# Side-chain changes in a nanobody against an NTF2-related export protein

The target is the NTF2-related export protein from Mycosphaerellaceae.

Target sequence: MADPAATATPFLERYFTTFDFGSRATLEGFYTSSSRLTFEDTTCTGASEIVPFLFEAPKQLEHKRAKTVVDEIGSGGNLSVLVTGLLEFGKRGTTSKFATSLVLGRKEGGTDGEERWVILSQIISISFDGSEEVDMDD

Starting nanobody (VHH), numbered sequentially along the chain: QVQLVETGGGLVQAGGSLRLSCATSGFTFRLRTLGWYRQAPGKERELVASITSGGSTKYADSVKGRFTISRDNAKNTISLEMNSLKPDDTAVYYCNIIGGWSIFDDNWGQGTQVTVSS

This is the structural model for those sequences.
Amino acid sequence: MADPAATATPFLERYFTTFDFGSRATLEGFYTSSSRLTFEDTTCTGASEIVPFLFEAPKQLEHKRAKTVVDEIGSGGNLSVLVTGLLEFGKRGTTSKFATSLVLGRKEGGTDGEERWVILSQIISISFDGSEEVDMDD
Amino acid sequence: QVQLVETGGGLVQAGGSLRLSCATSGFTFRLRTLGWYRQAPGKERELVASITSGGSTKYADSVKGRFTISRDNAKNTISLEMNSLKPDDTAVYYCNIIGGWSIFDDNWGQGTQVTVSS
Repeated sequence: MADPAATATPFLERYFTTFDFGSRATLEGFYTSSSRLTFEDTTCTGASEIVPFLFEAPKQLEHKRAKTVVDEIGSGGNLSVLVTGLLEFGKRGTTSKFATSLVLGRKEGGTDGEERWVILSQIISISFDGSEEVDMDD
Repeated sequence: QVQLVETGGGLVQAGGSLRLSCATSGFTFRLRTLGWYRQAPGKERELVASITSGGSTKYADSVKGRFTISRDNAKNTISLEMNSLKPDDTAVYYCNIIGGWSIFDDNWGQGTQVTVSS
């Protein structure tokens, strides 16, 4: 494939469209049994943990103004992906900055286009203006 | 449909002990960090103890050494053992999920009242 980054864009668009507007149960097809997802101090392993966790996200959450940067990593055809943008909750609700880092791998038996990709690793980061962490001793 | 139900509160003399329990449902409990909060009349709710999915704990200075948080992944519960209680510990106690998608949601339960008489 002369431009693997271009073939990944439709896959990523389908991912976010599914999350925002589709059935989140169908996100299972984007992951494997060994995929990892980390959001803050939560780490999920495998589609069986990842998909229920994503399902817990509010239904009125939308990814807006996403920008994508893609780089090839290693010799195996994997892609490193950074997606940044705004995450909107509710019709005129809170807006947060989001970033998600993904490693995309080739799906065995996949053809050219978006169906050749799977998410091997994902990190999600969301920032609120004015948020505070609570410091505590144990 | 996250649900958090606190139990175990009551009236106790200063120096006494209580054990609170939090029953949870509607999320993958074993993967999440949870905590106990308290709110005294006229004060803001404050985090007093937390426990990560891996079992690491943190405590507010005001309760350190007296309170112990624990979790039971088989029952999807967390507990707070409170010893050497002081009148200043009087509050409604709540449990909640810490972090993740909870930053968008307000999942607070009814809480359980702890009253420490002098």

All structures and outcomes described here are computed predictions, with no experimental measurement of affinity behind them.

## R30N/G99I

The first variant makes two changes to the starting nanobody, which serves as the reference until a better design replaces it. Binder Arg30, in CDR1, forms a salt bridge with target Glu49, while Gly99, in CDR3, only grazes target Glu40. The variant ranks far worse and is discarded. It cannot be placed reliably on the target, so the lost charge and the added bulk both remain possible causes.

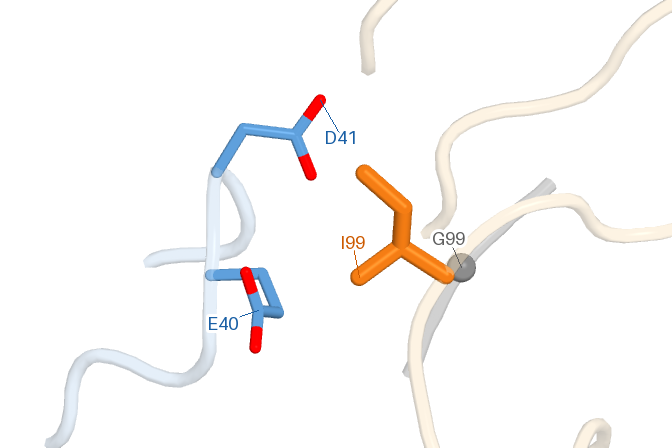
G99I near target Glu40 and Asp41, with the old side chain in gray, the new one in orange and target residues in blue. Each close-up shows one of several predicted models, with close polar atoms joined by dashes; the text counts only contacts that most of the models share.

## I103A/D105N

Both changes fall in CDR3, where Ile103 rests against target Ile126 and Phe128, and Asp105 lies at the fringe of target Glu56 and Pro58. The modelled interface improves, and the variant becomes the reference.

Ala103 keeps only a faint contact with Phe128, but Asn105 forms a hydrogen bond to the Glu56 backbone. Binder Arg32 gains a hydrogen bond to target Thr42, and binder Trp101 trades target Pro58 for Ile126. The backbone hydrogen bond from binder Thr28 to Glu56 disappears, as does the contact of binder Phe104 with target Leu61. A neutral amide plausibly suits the neighborhood of Glu56 better than a carboxylate, although neither change is tested alone.

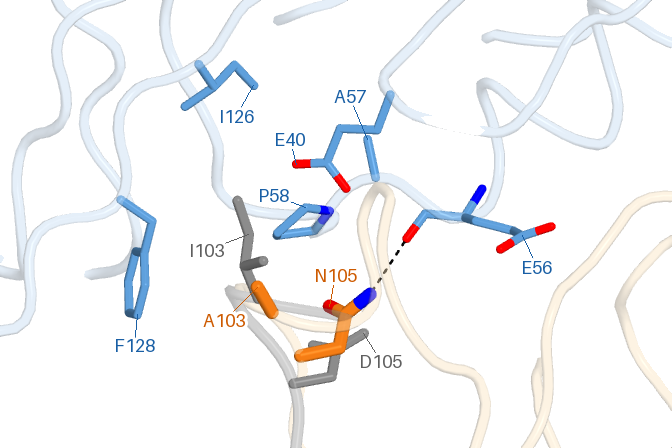
I103A/D105N with target Glu40, Glu56, Ala57, Pro58, Ile126 and Phe128.

## G100K

Gly100 of CDR3 makes a backbone hydrogen bond to target Glu40, and here it becomes lysine. The predicted effect is strongly negative, so the reference stands.

Lys100 lies along target Phe39, Glu40, Ile126 and Phe128 and bonds to the Ile126 backbone, while binder Leu47 reaches target Val134. The original hydrogen bond, however, is gone. That loss, together with a charge placed among nonpolar side chains, probably outweighs the added contact.

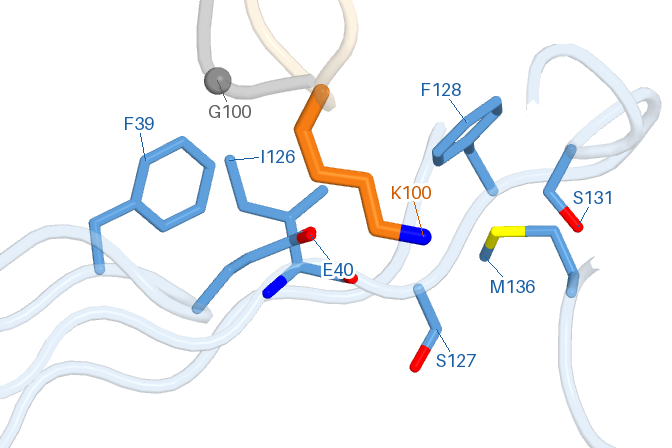
G100K, with the old binder laid onto the new pose, among target Phe39, Glu40, Ile126 and Phe128.

## G100P

Proline now replaces the same glycine, whose backbone bonds to target Glu40. This variant ranks worse and is set aside.

Pro100 contacts target Phe39, Glu40 and Phe53 without forming the hydrogen bond. Binder Arg32 also loses its bond to target Thr42, and binder Trp101 its contact with target Ile126. Proline has no amide hydrogen to donate and restricts the backbone, and either property could explain the result.

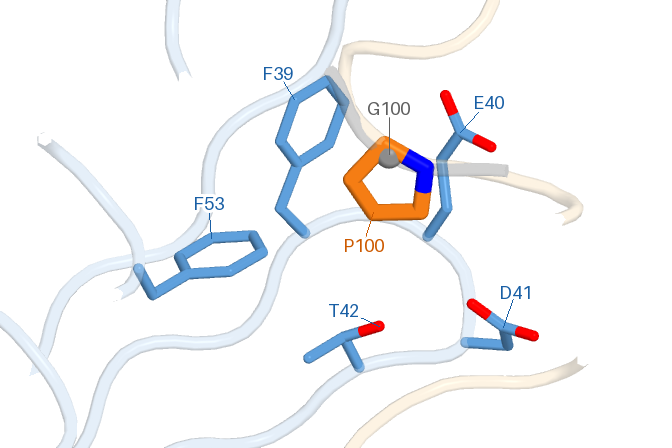
G100P beside target Phe39, Glu40, Asp41, Thr42 and Phe53.

## R32N/F104G

Arg32 of CDR1 bonds to target Thr42, leans on Phe53 and forms a salt bridge with Glu56. Phe104 of CDR3 sits among target Pro58, Phe89, Ile126 and Phe128. With both replaced, the modelled interface deteriorates sharply, and neither change is kept.

No dependable binding geometry emerges. Asparagine lacks the reach and charge of arginine, and glycine offers nothing to a hydrophobic patch, so both loops may have lost an anchor.

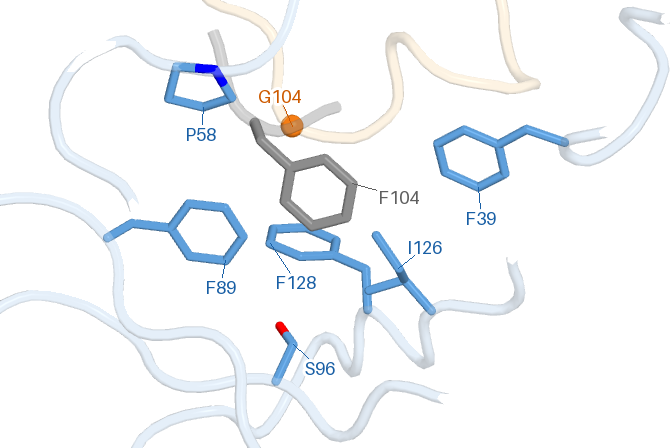
F104G, with the variant laid onto the earlier design's pose, near target Pro58, Phe89, Ile126 and Phe128.

## F104M

Methionine replaces binder Phe104, whose ring contacts target Pro58, Phe89, Ile126 and Phe128. The predicted effect is positive, and F104M joins I103A/D105N in the reference.

Met104 retains these partners and also reaches target Leu87, while binder Trp101 picks up target Ile124. A flexible nonpolar chain seems to follow this surface more closely than a rigid ring does.

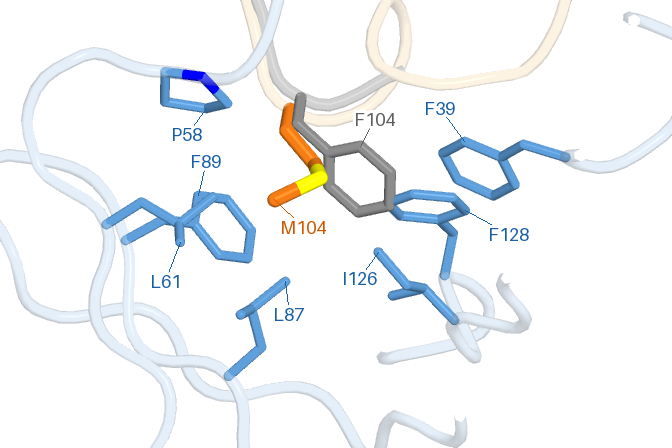
F104M among target Phe39, Pro58, Leu61, Leu87, Phe89, Ile126 and Phe128.

## L31V/G99D

Leu31 of CDR1 lies against target Glu49, and binder Gly99 has only marginal contact with target Glu40. The variant carrying valine and aspartate ranks far worse and is dropped.

Val31 merely brushes target Thr42, Thr43, Cys44 and Glu49. Asp99 gains a hydrogen bond to Thr42, but binder Thr33 loses its bond to target Asp41. Valine may be too short, and the new carboxylate may be repelled by Glu40 and Asp41; the pairing leaves their shares unresolved.

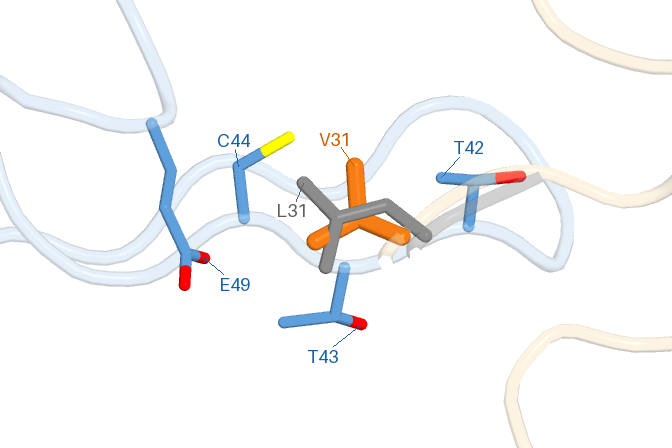
L31V with target Thr42, Thr43, Cys44 and Glu49.

## R30S/M104F

Serine replaces binder Arg30, the salt-bridge partner of target Glu49. Binder Met104, which contacts target Pro58, Leu87, Phe89, Ile126 and Phe128, returns to phenylalanine. The modelled interface deteriorates markedly, leaving the reference unchanged.

Ser30 makes no lasting contact with the target. Phe104 misses Leu87, and binder Trp101 loses target Ile124. The reversal presumably explains part of the decline, but the drop is larger than the earlier gain from F104M, which suggests that the salt bridge matters too.

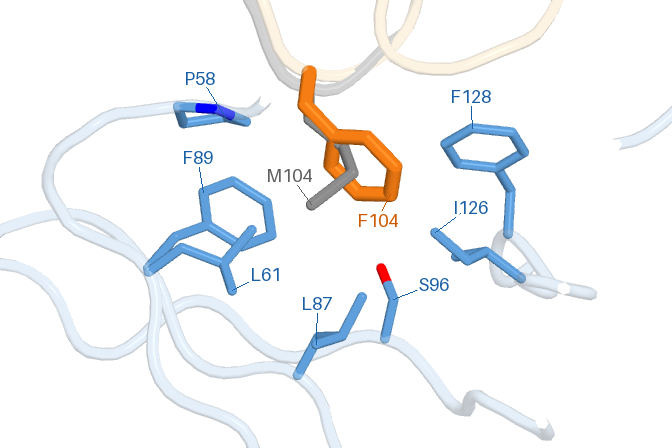
M104F among target Pro58, Leu87, Phe89, Ile126 and Phe128.

## L31I

Binder Leu31, which rests on target Glu49, is exchanged for its isomer. The predicted effect is negative, and leucine stays.

Ile31 contacts target Thr42 in place of Glu49. Because the two side chains are alike in size and hydrophobicity, shape is the likely cause: branching nearer the backbone appears to direct the bulk toward a different part of the target.

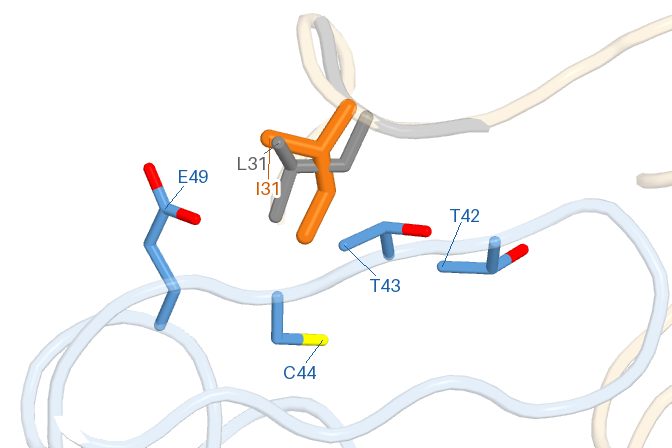
L31I beside target Thr42, Thr43, Cys44 and Glu49.

## T28S/L31Q

In CDR1, Thr28 skims target Pro52 and Glu56, and Leu31 contacts target Glu49. With serine and glutamine in their places, the variant ranks far worse and is not retained.

Ser28 keeps the same light contacts. Gln31 forms a hydrogen bond to Glu49, while the salt bridge from binder Arg30 to that glutamate disappears. Glutamine may compete with arginine for the carboxylate, replacing a charged interaction with a neutral one, though a cost from T28S cannot be excluded.

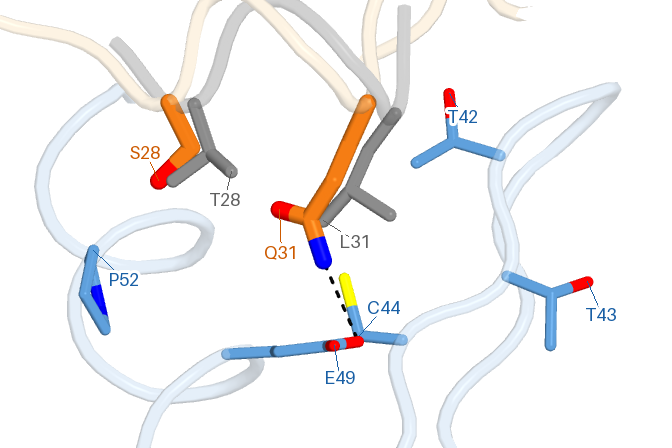
T28S/L31Q with target Thr42, Thr43, Cys44, Glu49 and Pro52.

## I97V

Ile97, at the start of CDR3, is only just within reach of target Glu56. Shortening it to valine leaves the ranking about the same, and the reference keeps isoleucine. Val97 has no persistent target contact, which suggests that the original one contributes little.

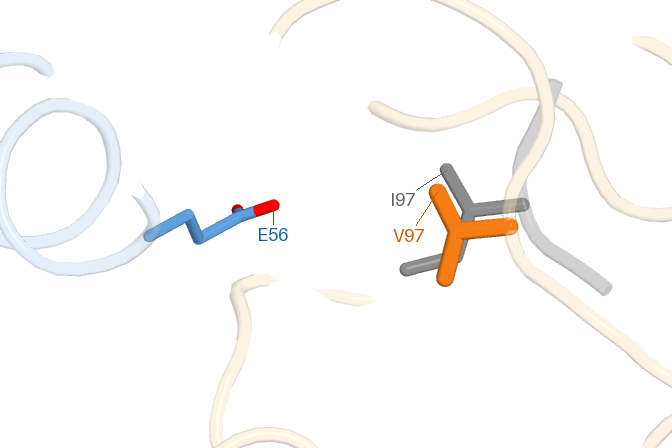
I97V near target Glu56.

## L31I/G99L

This variant combines isoleucine in place of binder Leu31, which contacts target Glu49, with leucine in place of binder Gly99, which grazes target Glu40. The modelled interface deteriorates, and the reference holds.

Ile31 settles against target Thr42 and Cys44, and Leu99 against Glu40 and Asp41. Binder Val2 and Lys58 gain contacts with target Glu56 and Asp138, respectively, while binder Trp101 loses target Ile124. Since L31I alone also ranks worse, it may account for the decline; the added contacts bring no evident rescue.

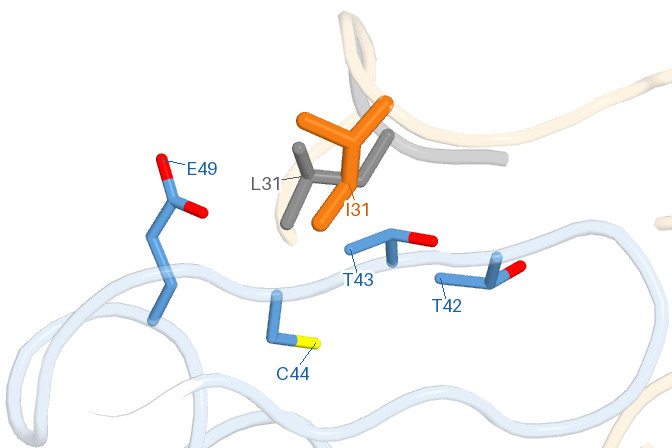
L31I in the L31I/G99L variant, with target Thr42, Thr43, Cys44 and Glu49.

## I98L

Ile98 of CDR3 makes a glancing contact with target Asp41. The predicted effect of leucine is essentially neutral, and the change is not adopted. Leu98 touches Asp41 just as lightly, as might be expected of a conservative exchange at the margin of the interface.

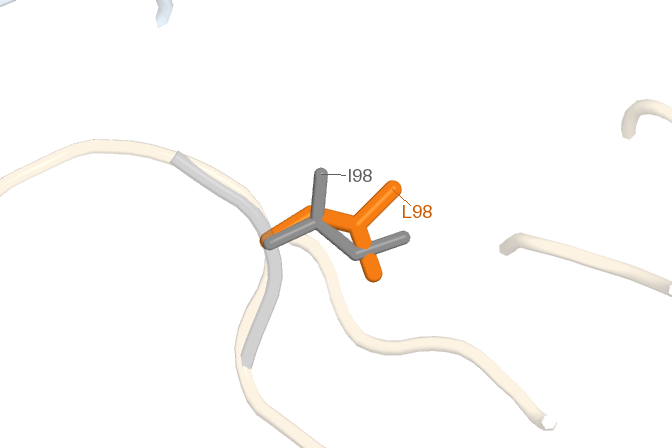
I98L, with no target residue close enough to be drawn.

## R30H/R32T

Both CDR1 arginines are replaced. Arg30 pairs with target Glu49, while Arg32 pairs with target Glu56 and also engages Thr42 and Phe53. The predicted effect is strongly negative, so the arginines remain.

His30 scarcely reaches Glu49, and Thr32 holds no stable contact with the target. Binder Thr33 loses its hydrogen bond to target Asp41, although binder Thr28 regains its backbone bond to Glu56. The likeliest explanation is that these shorter, largely uncharged residues cannot complement an acidic surface.

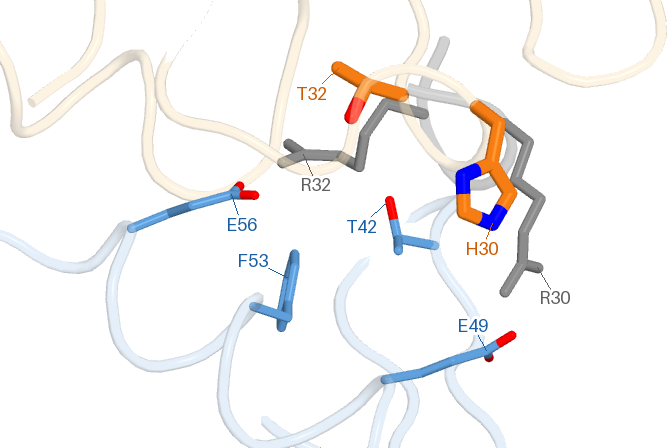
R30H/R32T with target Thr42, Glu49, Phe53 and Glu56.

## T28I/G100V

Binder Thr28, in light contact with target Pro52 and Glu56, becomes isoleucine. Binder Gly100, with its backbone hydrogen bond to target Glu40, becomes valine. The variant ranks better and takes over as the reference.

Ile28 rests against target Glu49 and Pro52. Val100 contacts target Phe39, Glu40 and Ile126 and, unlike lysine or proline, preserves the backbone bond. Binder Trp101 regains target Pro58 but loses Phe19, Ile124 and its hydrogen bond to the Phe53 backbone. Adding nonpolar contact while keeping the Glu40 bond probably outweighs these losses, but the gain cannot be assigned to either change alone.

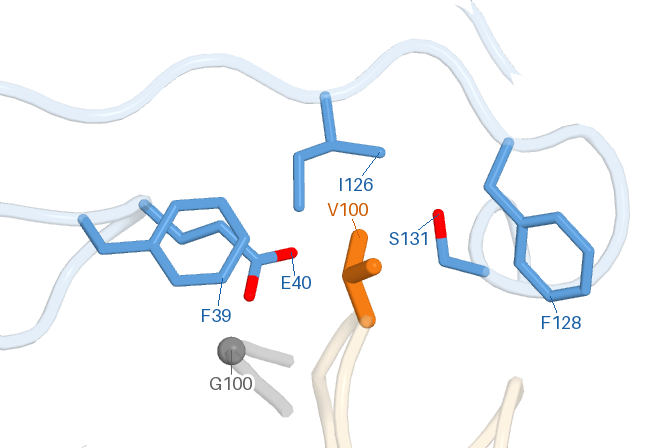
G100V, with the old binder laid onto the new pose, among target Phe39, Glu40, Ile126, Phe128 and Ser131.

## T28I/G100V/I103A/F104M/D105N

These accumulated changes give the best design overall. It ranks far better than the starting nanobody, and its interface is predicted with confidence.

Final sequence: QVQLVETGGGLVQAGGSLRLSCATSGFIFRLRTLGWYRQAPGKERELVASITSGGSTKYADSVKGRFTISRDNAKNTISLEMNSLKPDDTAVYYCNIIGVWSAMNDNWGQGTQVTVSS

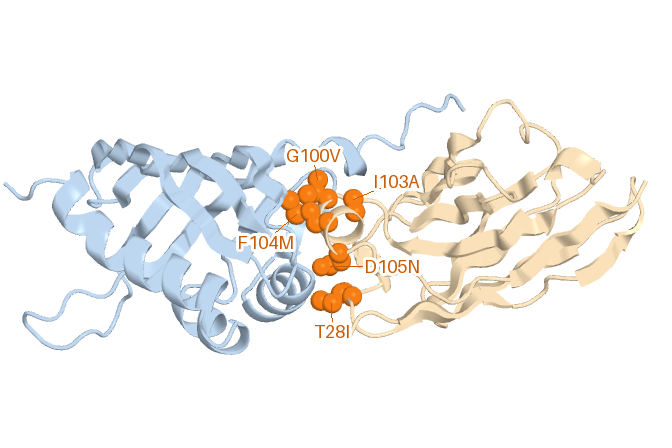
The whole final complex, with the target in pale blue, the binder in pale orange and side chains that differ from the start as orange spheres.

## What the predictions favor

In CDR1, the predictions favor long, positively charged side chains, with Arg30 facing target Glu49 and Arg32 facing Glu56. Every variant lacking either arginine ranks far worse, although each carries two changes. Between them, leucine is preferred at position 31, where even isoleucine is unfavorable.

In CDR3, the favored residues are mostly nonpolar. Trp101, never itself varied, lies against target Phe39, Phe53, Pro58 and Ile126, and flexible Met104 outranks phenylalanine on the patch around target Phe89, Ile126 and Phe128. Small Ala103 with neutral Asn105 is supported as a pair, as is Ile28 with Val100. Conservative changes at binder positions 97 and 98 make little difference.

The predictions argue against lysine or proline at binder position 100, both of which forfeit the backbone bond to target Glu40. They also give no support to enlarging Gly99 or removing the side chain at 104, though these are tested only in pairs. New contacts are not enough to raise predicted affinity: the favored design adds nonpolar packing while keeping its salt bridges and the Glu40 hydrogen bond.